Student: How does an antibody grip a surface that mixes acidic side chains and arginines with prolines and small polar groups? That is the problem posed by this site on the SAND domain of human deformed epidermal autoregulatory factor 1 homolog.

The target sequence is: NWDPSVYDSELPVRCRNISGTLYKNRLGSGGRGRCIKQGENWYSPTEFEAMAGRASSKDWKRSIRYAGRPLQCLIQDGILN

The starting antibody Fv is: VH: QVQLQESGPGLVKPSETLSLTCTVSGFSVSSNPWHWVRQAPGKGLEWLGVIYINGITFYNTPFTSRLTISVDTSKNQFSLKLSSVTAADTAVYYCARRRTFALDHWGQGTLVTVSS VL: EIVLTQSPDFQSVTPKEKVTITCRASQSVEYSLHWYQQKPDQSPKLLIKHADILESGIPSRFSGSGSGTDFTLTINSLEAEDAATYYCQQFSLGKITFGQGTKLEIK

Computed backbone of the complex, before any changes:
């Protein structure tokens, strides 16, 4: 189902038209931690979602995508917390 | 700073095995996927394959029967072997680091000529 | 296999002009389309990643756009040192494909 790139320590992620880099070792359970780098700054998943204009959704697992698929898929498959 | 350097014989005889090593400096070979790319004289870039962090390799389809990519963590190196070479394998060979989906660091390249 | 087709193959250009190079993918690569510059006798250099993100140290006259199957690299005011061959690259399902290249020469 997943090619081996999902096991990289840094994953490119996207929410709407905003791209960032997810650092797996900075992602805590429940989305805690500023684990997404965009430009020179660090954001939690919910902060990244809000920057892309989705603050009211409160569903960063579905809004933030890796390779076109929601991060929820990686969480369900045990690749992310 | 990440630096990559290809090394190996510049001349290989037809039907023999082309063998190259990429030495990685300033970064652990274990931390990223590593790629080989080649470029025949006057031609474009051709992806050969990758070795992933977990040791799995993916090869470009024409090379699956002839290509082996491996890692030596003790020397901080990764390697390419291409068996049964012909003149069509004459090219500059590059090693490269993949970060996210792009190749952000490249070696300087080494020309390998296949000739009798 | 995903095929990337660049256009044009070759272009003779004048300094200060705006230059546009295109890359078309045979199927969607979403935003995983990256651009490289290669000068004669040099290694390729990453310019733009993920369609539109400028790599650190690359001049702001370079920009990228597009998603899915149609992508563009733009040099907004060409400088003489921009004479080079440009390649697009996609990453999908663990594998890479390059476009055939676009050579820019100074008129």
């Amino acid at each position: 189902n997943w090619d081996p790139s999902v096991y990289d320590s840094e994953l490119p992620v996207r929410c709407r038209n905003i791209s960032g880099t997810l650092y797996k070792n900075r992602l805590g359970s429940g989305g805690r931690g500023r684990c997404i780098k965009q430009g020179e700054n660090w954001y939690s998943p919910t902060e990244f979602e809000a920057m892309a204009g989705r603050a009211s959704s409160k569903d960063w697992k579905r809004s933030i995508r890796y390779a076109g698929r929601p991060l929820q898929c990686l969480i369900q498959d045990g690749i992310l917390n | 700073q990440v630096q990559l350097q290809e090394s190996g014989p510049g001349l290989v005889k037809p039907s023999e095995t082309l063998s190259l090593t990429c030495t990685v400096s300033g970064f652990s070979v274990s931390s990223n996927p590593w790629h080989w790319v080649r470029q025949a004289p006057g031609k474009g870039l051709e992806w050969l394959g990758v070795i992933y962090i977990n040791g799995i390799t993916f090869y470009n389809t024409p090379f699956t029967s002839r290509l082996t990519i491996s890692v030596d963590t003790s020397k901080n190196q990764f390697s390419l072997k291409l068996s049964s070479v012909t003149a069509a394998d004459t090219a500059v060979y590059y090693c490269a680091r993949r970060r996210t989906f792009a190749l952000d660091h490249w070696g300087q390249g080494t020309l390998v000529t296949v000739s009798s | 296999e995903i095929v990337l087709t660049q256009s044009p193959d070759f272009q003779s250009v004048t300094p200060k002009e705006k230059v546009t190079i295109t890359c078309r993918a045979s199927q969607s690569v979403e935003y995983s389309l990256h651009w490289y510059q290669q000068k004669p006798d040099q290694s390729p250099k990453l310019l733009i990643k993920h369609a539109d993100i400028l790599e650190s140290g690359i001049p702001s006259r370079f920009s990228g756009s597009g998603s899915g199957t149609d992508f563009t690299l733009t040099i907004n005011s060409l400088e003489a040192e921009d004479a080079a061959t440009y390649y697009c690259q996609q990453f999908s399902l663990g594998k890479i494909t390059f476009g055939q290249g676009t050579k820019l020469e100074i008129k």

Tutor: Every structure and outcome here reflects a computed view of the interface, and none is a laboratory measurement. Numbering runs sequentially along each chain, without an antibody scheme. Binder residues carry VH or VL, and the rest belong to the target. Each candidate is built on and compared with the template, the best design so far.

Student: VH I53 grazes target Y7 and D8, VH I56 rests on P4, VL Y31 on R14 and VL H50 on P12. Does VH I53→K/VH I56→H/VL Y31→D/VL H50→W leave binding better or worse?

Tutor: Far worse, by prediction. No reliable pose emerges, and the blame cannot be assigned to one substitution.

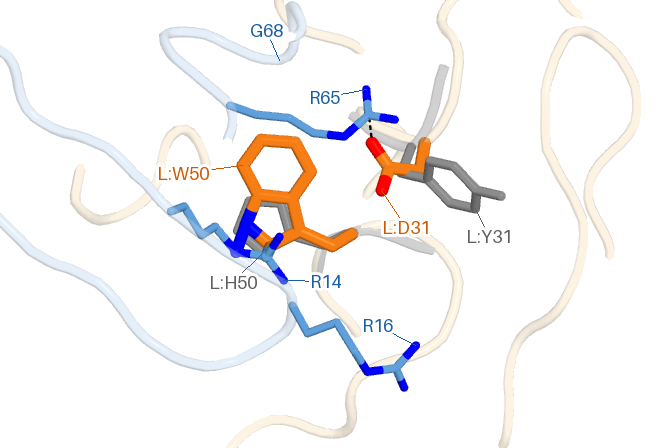
VL H50→W/VL Y31→D near target R14, R16, R65 and G68, with the old binder overlaid on the new pose, old side chains gray, new ones orange and target residues blue. In every panel, a dashed line is a polar contact in that particular model; only those that persist from model to model count as bonds in the text.

Student: VH R99 forms a salt bridge with target E10 and a hydrogen bond with Y23. Before I order VH R99→K, does it hurt?

Tutor: Yes, predicted binding suffers greatly, and the pose becomes uncertain. Lysine keeps the charge, so arginine's flat shape or hydrogen-bonding reach probably matters.

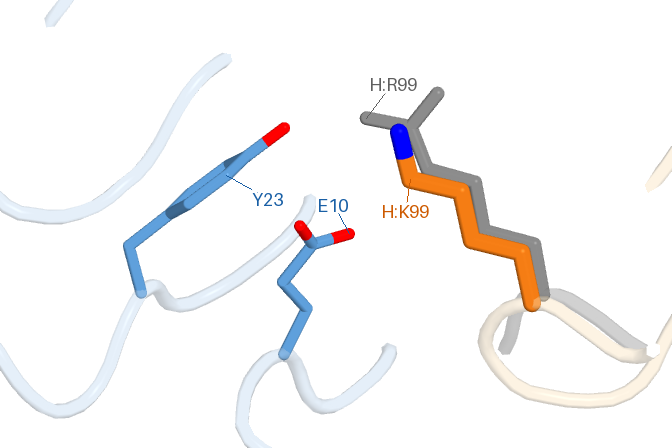
VH R99→K beside target E10 and Y23.

Student: VL E30 only brushes target A67 and G68. Would VL E30→Y be preferred over the template?

Tutor: Yes, it is predicted to bind better and becomes the template. The tyrosine lies against A67 and G68, while VH F101 gains contact with A67 and VL I53 with S19. Either added packing or removal of the negative charge could be responsible.

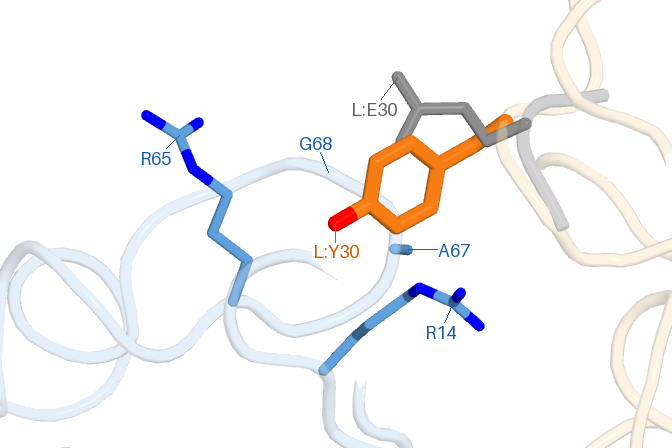
VL E30→Y with target R14, R65, A67 and G68.

Student: VH F58 meets target P4, VL Y31 meets R14, and VH T100 and VL H50 share P12. How does binding shift with VH F58→R/VH T100→I/VL Y31→W/VL H50→F?

Tutor: Sharply downward in the prediction. Several packing residues change together, and there is no dependable pose to explain the loss.

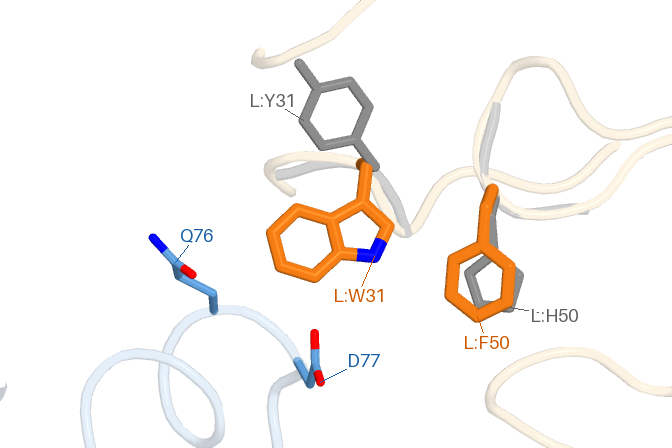
VL Y31→W/VL H50→F near target Q76 and D77, with the old binder overlaid on the new pose.

Student: VH P33 contacts target D8, VH N54 skims P4 and Y7, VH F58 covers P4, and VH R99 holds E10 and Y23. I can only afford improvements. Does VH P33→H/VH N54→T/VH F58→L/VH R99→H qualify?

Tutor: It doesn't; computed binding falls steeply, with no trustworthy placement. Losing the arginine may contribute, but it is not isolated here.

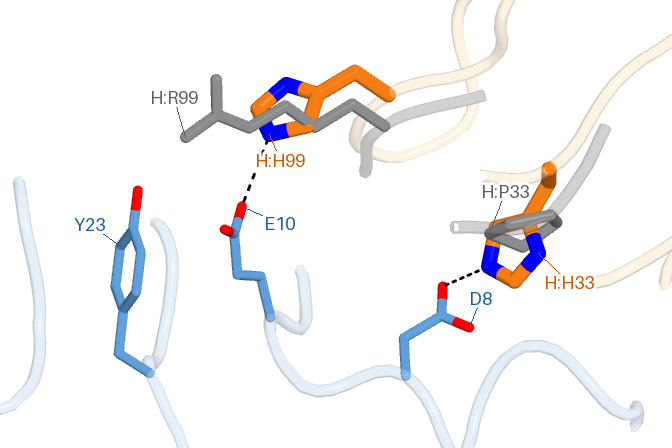
VH R99→H/VH P33→H with target D8, E10 and Y23.

Student: VL I53 sits against target S19. Does VL I53→S raise, lower or preserve binding?

Tutor: It roughly preserves predicted binding. Serine hardly reaches S19, but VL H50 gains a backbone hydrogen bond with R14, which may compensate. The template stays.

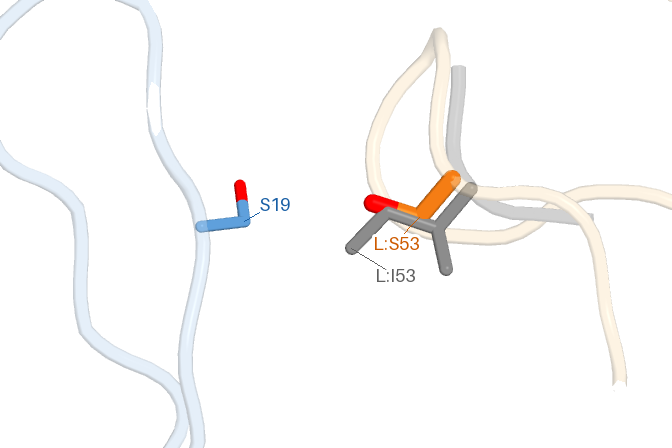
VL I53→S beside target S19.

Student: VH R99 bonds to target E10 and Y23, VH T100 touches P12, VL Y31 touches R14, and VL L93 grazes D3. Is VH R99→N/VH T100→W/VL Y31→D/VL L93→Y better or worse?

Tutor: Much worse as modelled, without a settled pose. Asparagine may be too short to replace arginine, though the other substitutions could also hurt.

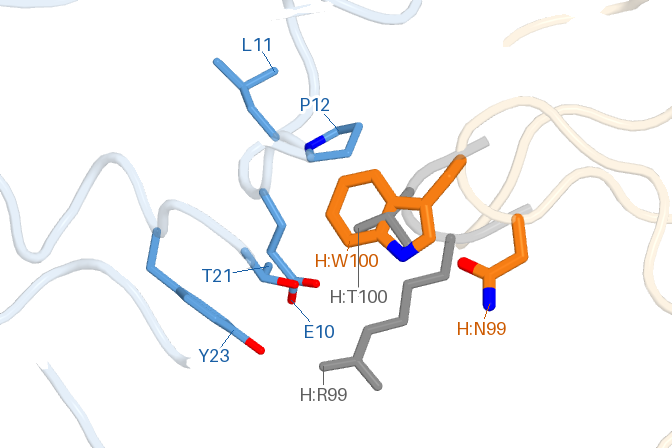
VH T100→W/VH R99→N with target E10, L11, P12, T21 and Y23.

Student: VH Y52 lies across target P4 and S5. Would ordering VH Y52→Q cost me binding?

Tutor: Yes, the expected loss is large. Glutamine keeps only P4, and packing also disappears between VH P33 and D8, VH I56 and P4, and VH F101 and A67. The broad ring probably helps seat the whole interface.

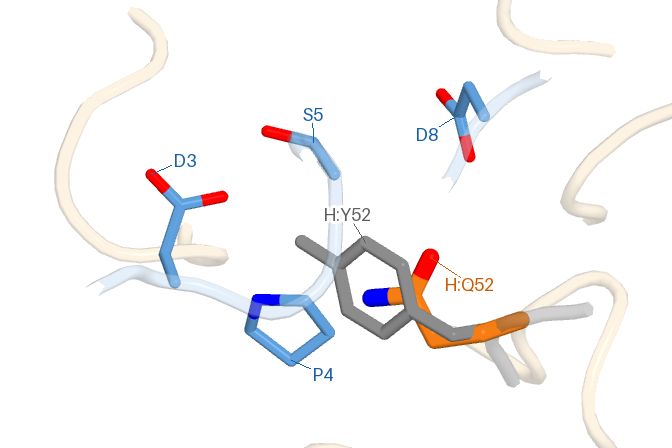
VH Y52→Q with target D3, P4, S5 and D8.

Student: VH I53 now rests on target D8, VH F58 on P4 and VH T100 on P12, while VL G94 brushes D3. Is VH I53→K/VH F58→V/VH T100→Y/VL G94→N preferable?

Tutor: No, the template is predicted to bind far better. The candidate has no convincing pose, so the cause remains open.

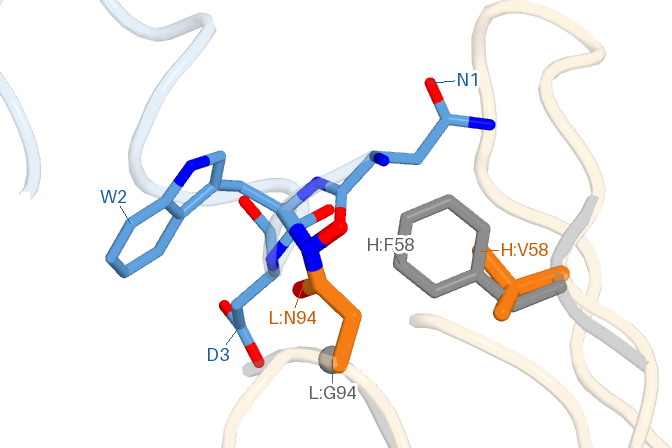
VL G94→N/VH F58→V near target N1, W2 and D3, with the old binder overlaid on the new pose.

Student: VH R98 forms a salt bridge with target D8, and VH R99 holds E10 and Y23. VH F101 contacts P12, Y66 and A67, and VL F91 contacts S5. How does binding shift with VH R98→Q/VH R99→Y/VH F101→H/VL F91→Y?

Tutor: Predicted binding shifts upward, and all four enter the template. VH Q98 hydrogen-bonds to S5, and VH Y99 to E10 and Y23 while leaning on E10. VH H101 keeps the P12 and Y66 packing and hydrogen-bonds to Y66. VL Y91 rests against D3 and bonds to D3 and S5, while VH I56 loses P4. Well-placed neutral groups may outdo the salt bridges because they shed water more cheaply, but the credit belongs to the set.

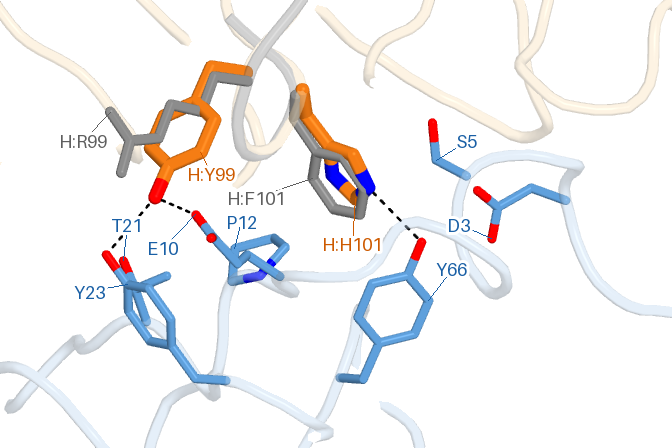
VH F101→H/VH R99→Y with target D3, S5, E10, P12, T21, Y23 and Y66.

Student: VH T100 touches target P12. Does VH T100→L earn a place in my budget for improvements?

Tutor: It doesn't; modelled binding is flat. Leucine spreads over E10, L11, P12 and T21, but VH Y99 loses its bond to Y23, perhaps cancelling the gain.

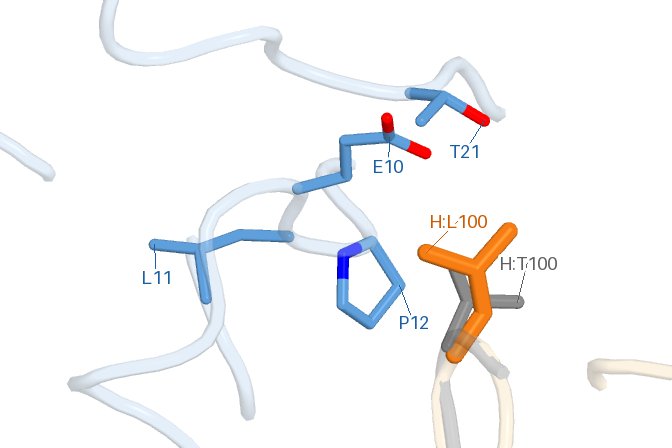
VH T100→L with target E10, L11, P12 and T21.

Student: VH Y52 covers target P4 and S5, VH Y99 bonds to E10 and Y23, VL I53 meets S19, and VL L93 skims D3. Does VH Y52→M/VH Y99→Q/VL I53→N/VL L93→K raise, lower or preserve binding?

Tutor: It greatly lowers predicted binding. Methionine retains P4 and S5, and glutamine retains E10, while asparagine and lysine make only glancing contact. The bond to Y23 goes, as does that from VH Q98 to S5, although VH T100 gains E10, L11 and T21. Losing the rings plausibly matters, but neither is isolated.

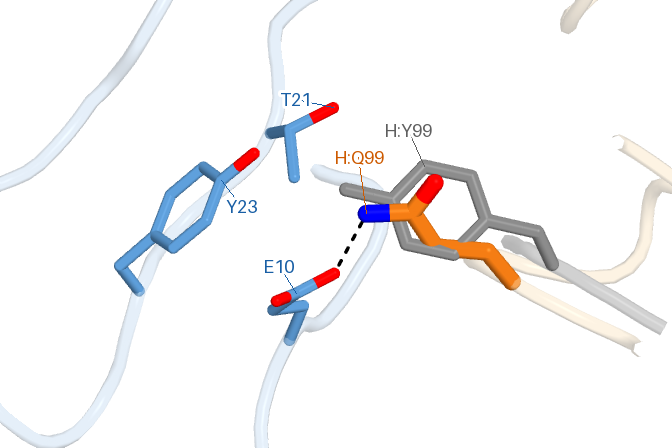
VH Y99→Q with target E10, T21 and Y23.

Student: Back at VL I53, against target S19, is VL I53→Q better or worse?

Tutor: Neither; computed binding looks about equal. Glutamine keeps the contact and hydrogen-bonds to the S19 backbone, possibly just replacing a bond to water.

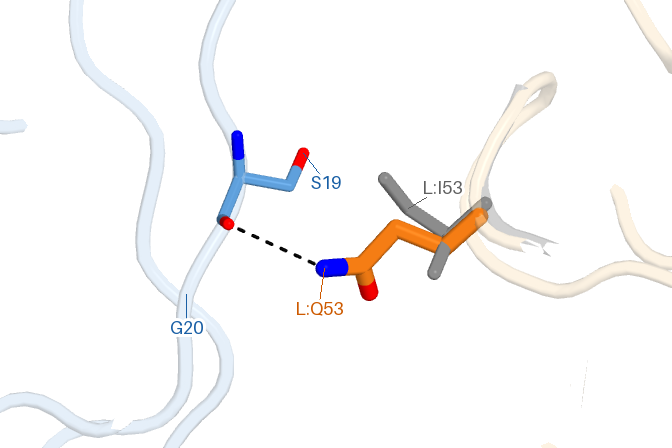
VL I53→Q beside target S19 and G20.

Student: VH I53 grazes target D8, VH Y99 holds E10 and Y23, VH H101 engages P12 and Y66, and VL D52 forms a salt bridge with R14. Before I order VH I53→Y/VH Y99→K/VH H101→F/VL D52→W, does it hurt?

Tutor: Yes, expected binding suffers badly, and no clear pose remains. Removing several polar partners at once is a plausible cause.

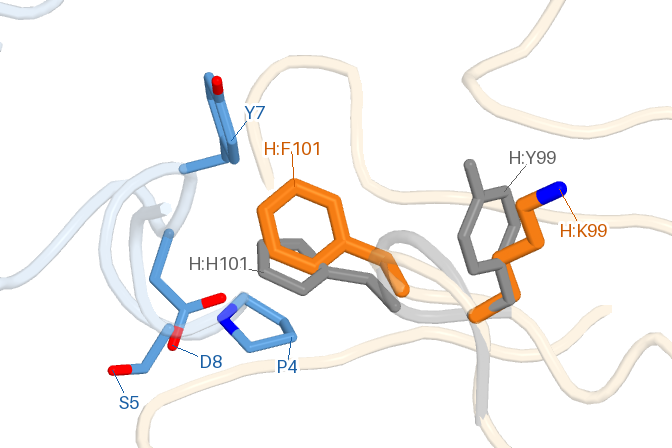
VH H101→F/VH Y99→K near target P4, S5, Y7 and D8, with the old binder overlaid on the new pose.

Student: VL Y30 lies on target A67 and G68. Would VL Y30→G be preferred?

Tutor: No; neither is predicted to bind better, although glycine makes no lasting contact. The earlier gain here may therefore owe more to removing glutamate than to adding a ring, though the template has since changed.

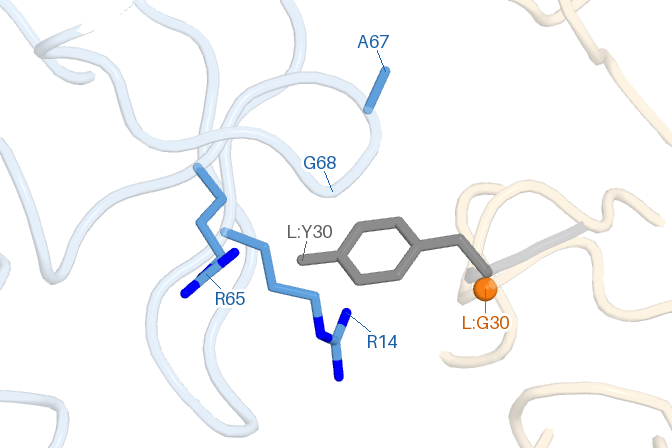
VL Y30→G with target R14, R65, A67 and G68.

Student: VH F58 rests on target P4. Does binding shift with VH F58→Y?

Tutor: Not appreciably, by prediction. The ring still meets P4, and the hydroxyl seems to add little.

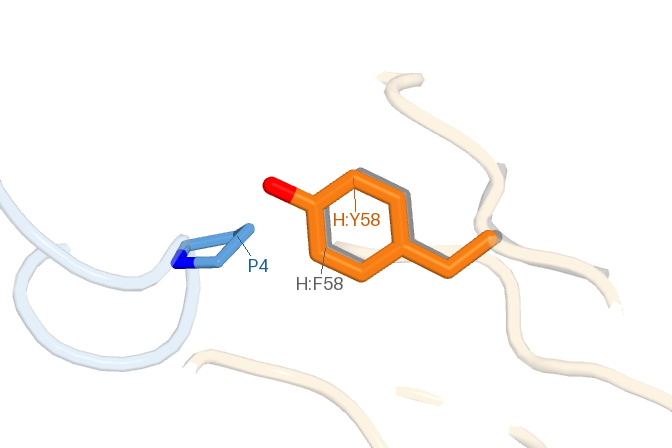
VH F58→Y beside target P4.

Student: VL Y31 leans on target R14. Does VL Y31→F qualify as an improvement?

Tutor: It doesn't; predicted binding is level. Phenylalanine keeps the contact and VL H50 gains its backbone bond with R14, so the hydroxyl appears dispensable.

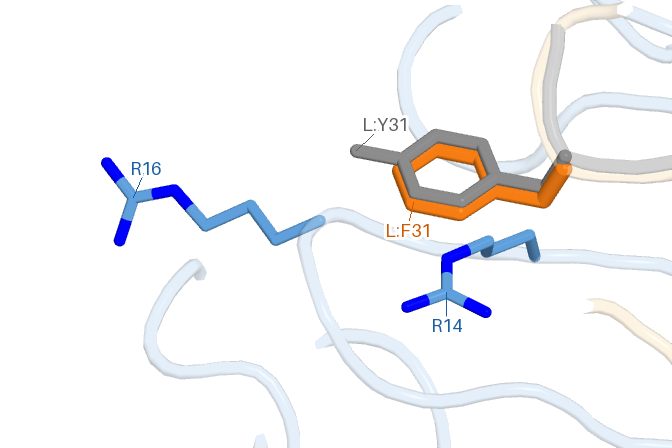
VL Y31→F with target R14 and R16.

Student: Consider VL I53→D, where isoleucine contacts target S19. Does it raise, lower or preserve binding?

Tutor: It preserves modelled binding. Aspartate only brushes S19. VL H50 gains the backbone bond with R14 while VH Y99 loses its bond to E10, perhaps an even trade.

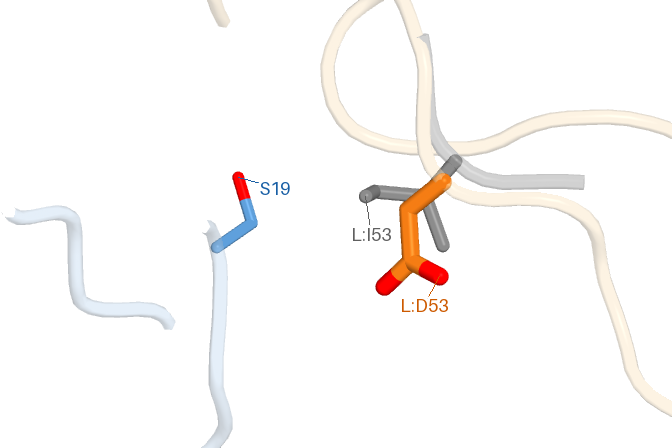
VL I53→D beside target S19.

Student: And does VL I53→V, at that same S19 contact, leave binding better or worse?

Tutor: Slightly better in the prediction, so it becomes the template. Valine scarcely reaches S19, and VL H50 gains the backbone bond with R14. That bond also appears with serine and aspartate, so the contacts do not explain this small edge.

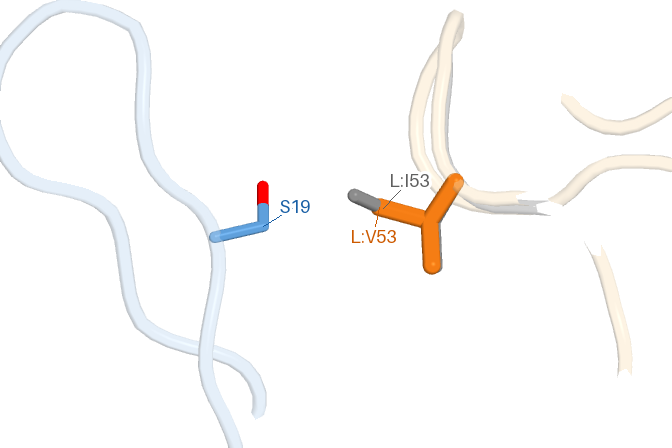
VL I53→V beside target S19.

Student: Which design comes out best overall?

Tutor: The one carrying VH R98→Q/VH R99→Y/VH F101→H/VL E30→Y/VL I53→V/VL F91→Y. It is predicted to bind far better than the start, with a confidently modelled interface.

Its sequence is: VH: QVQLQESGPGLVKPSETLSLTCTVSGFSVSSNPWHWVRQAPGKGLEWLGVIYINGITFYNTPFTSRLTISVDTSKNQFSLKLSSVTAADTAVYYCARQYTHALDHWGQGTLVTVSS VL: EIVLTQSPDFQSVTPKEKVTITCRASQSVYYSLHWYQQKPDQSPKLLIKHADVLESGIPSRFSGSGSGTDFTLTINSLEAEDAATYYCQQYSLGKITFGQGTKLEIK

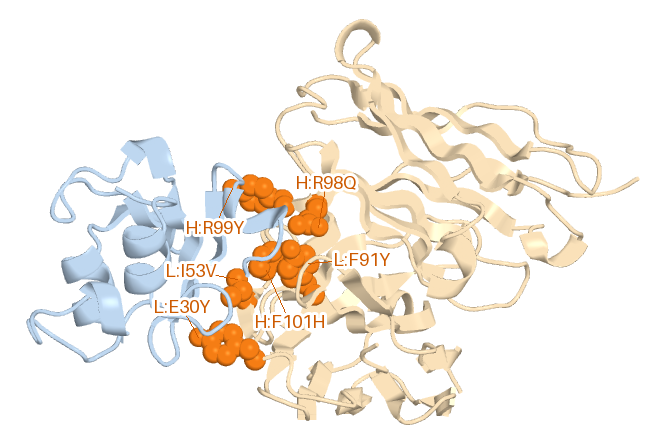
The whole final complex, with the target pale blue, the binder pale orange and side chains that differ from the start as orange spheres.

Student: So what does this target want from a binder?

Tutor: The predictions favor a center of neutral hydrogen-bonding side chains, mostly rings, supported as a set: VH Y99 for target E10 and Y23, VH H101 for P12 and Y66, VL Y91 for D3 and S5, and VH Q98 for S5. They also favor keeping the VH Y52 ring over P4 and S5.

Around that center, phenylalanine or tyrosine serves at VH 58 against P4 and at VL 31 against R14. The best design also keeps VH P33 on D8, VL H50 on P12 and VL D52 paired with R14, though none is varied alone. VH 100 accepts threonine or leucine, VL 30 accepts tyrosine or glycine, and VL 53 is permissive, with valine slightly ahead.

The predictions argue against glutamine at VH 52, lysine at VH 99 and glutamate at VL 30. On this surface, an opposite charge or an extra contact is not enough by itself to raise predicted binding.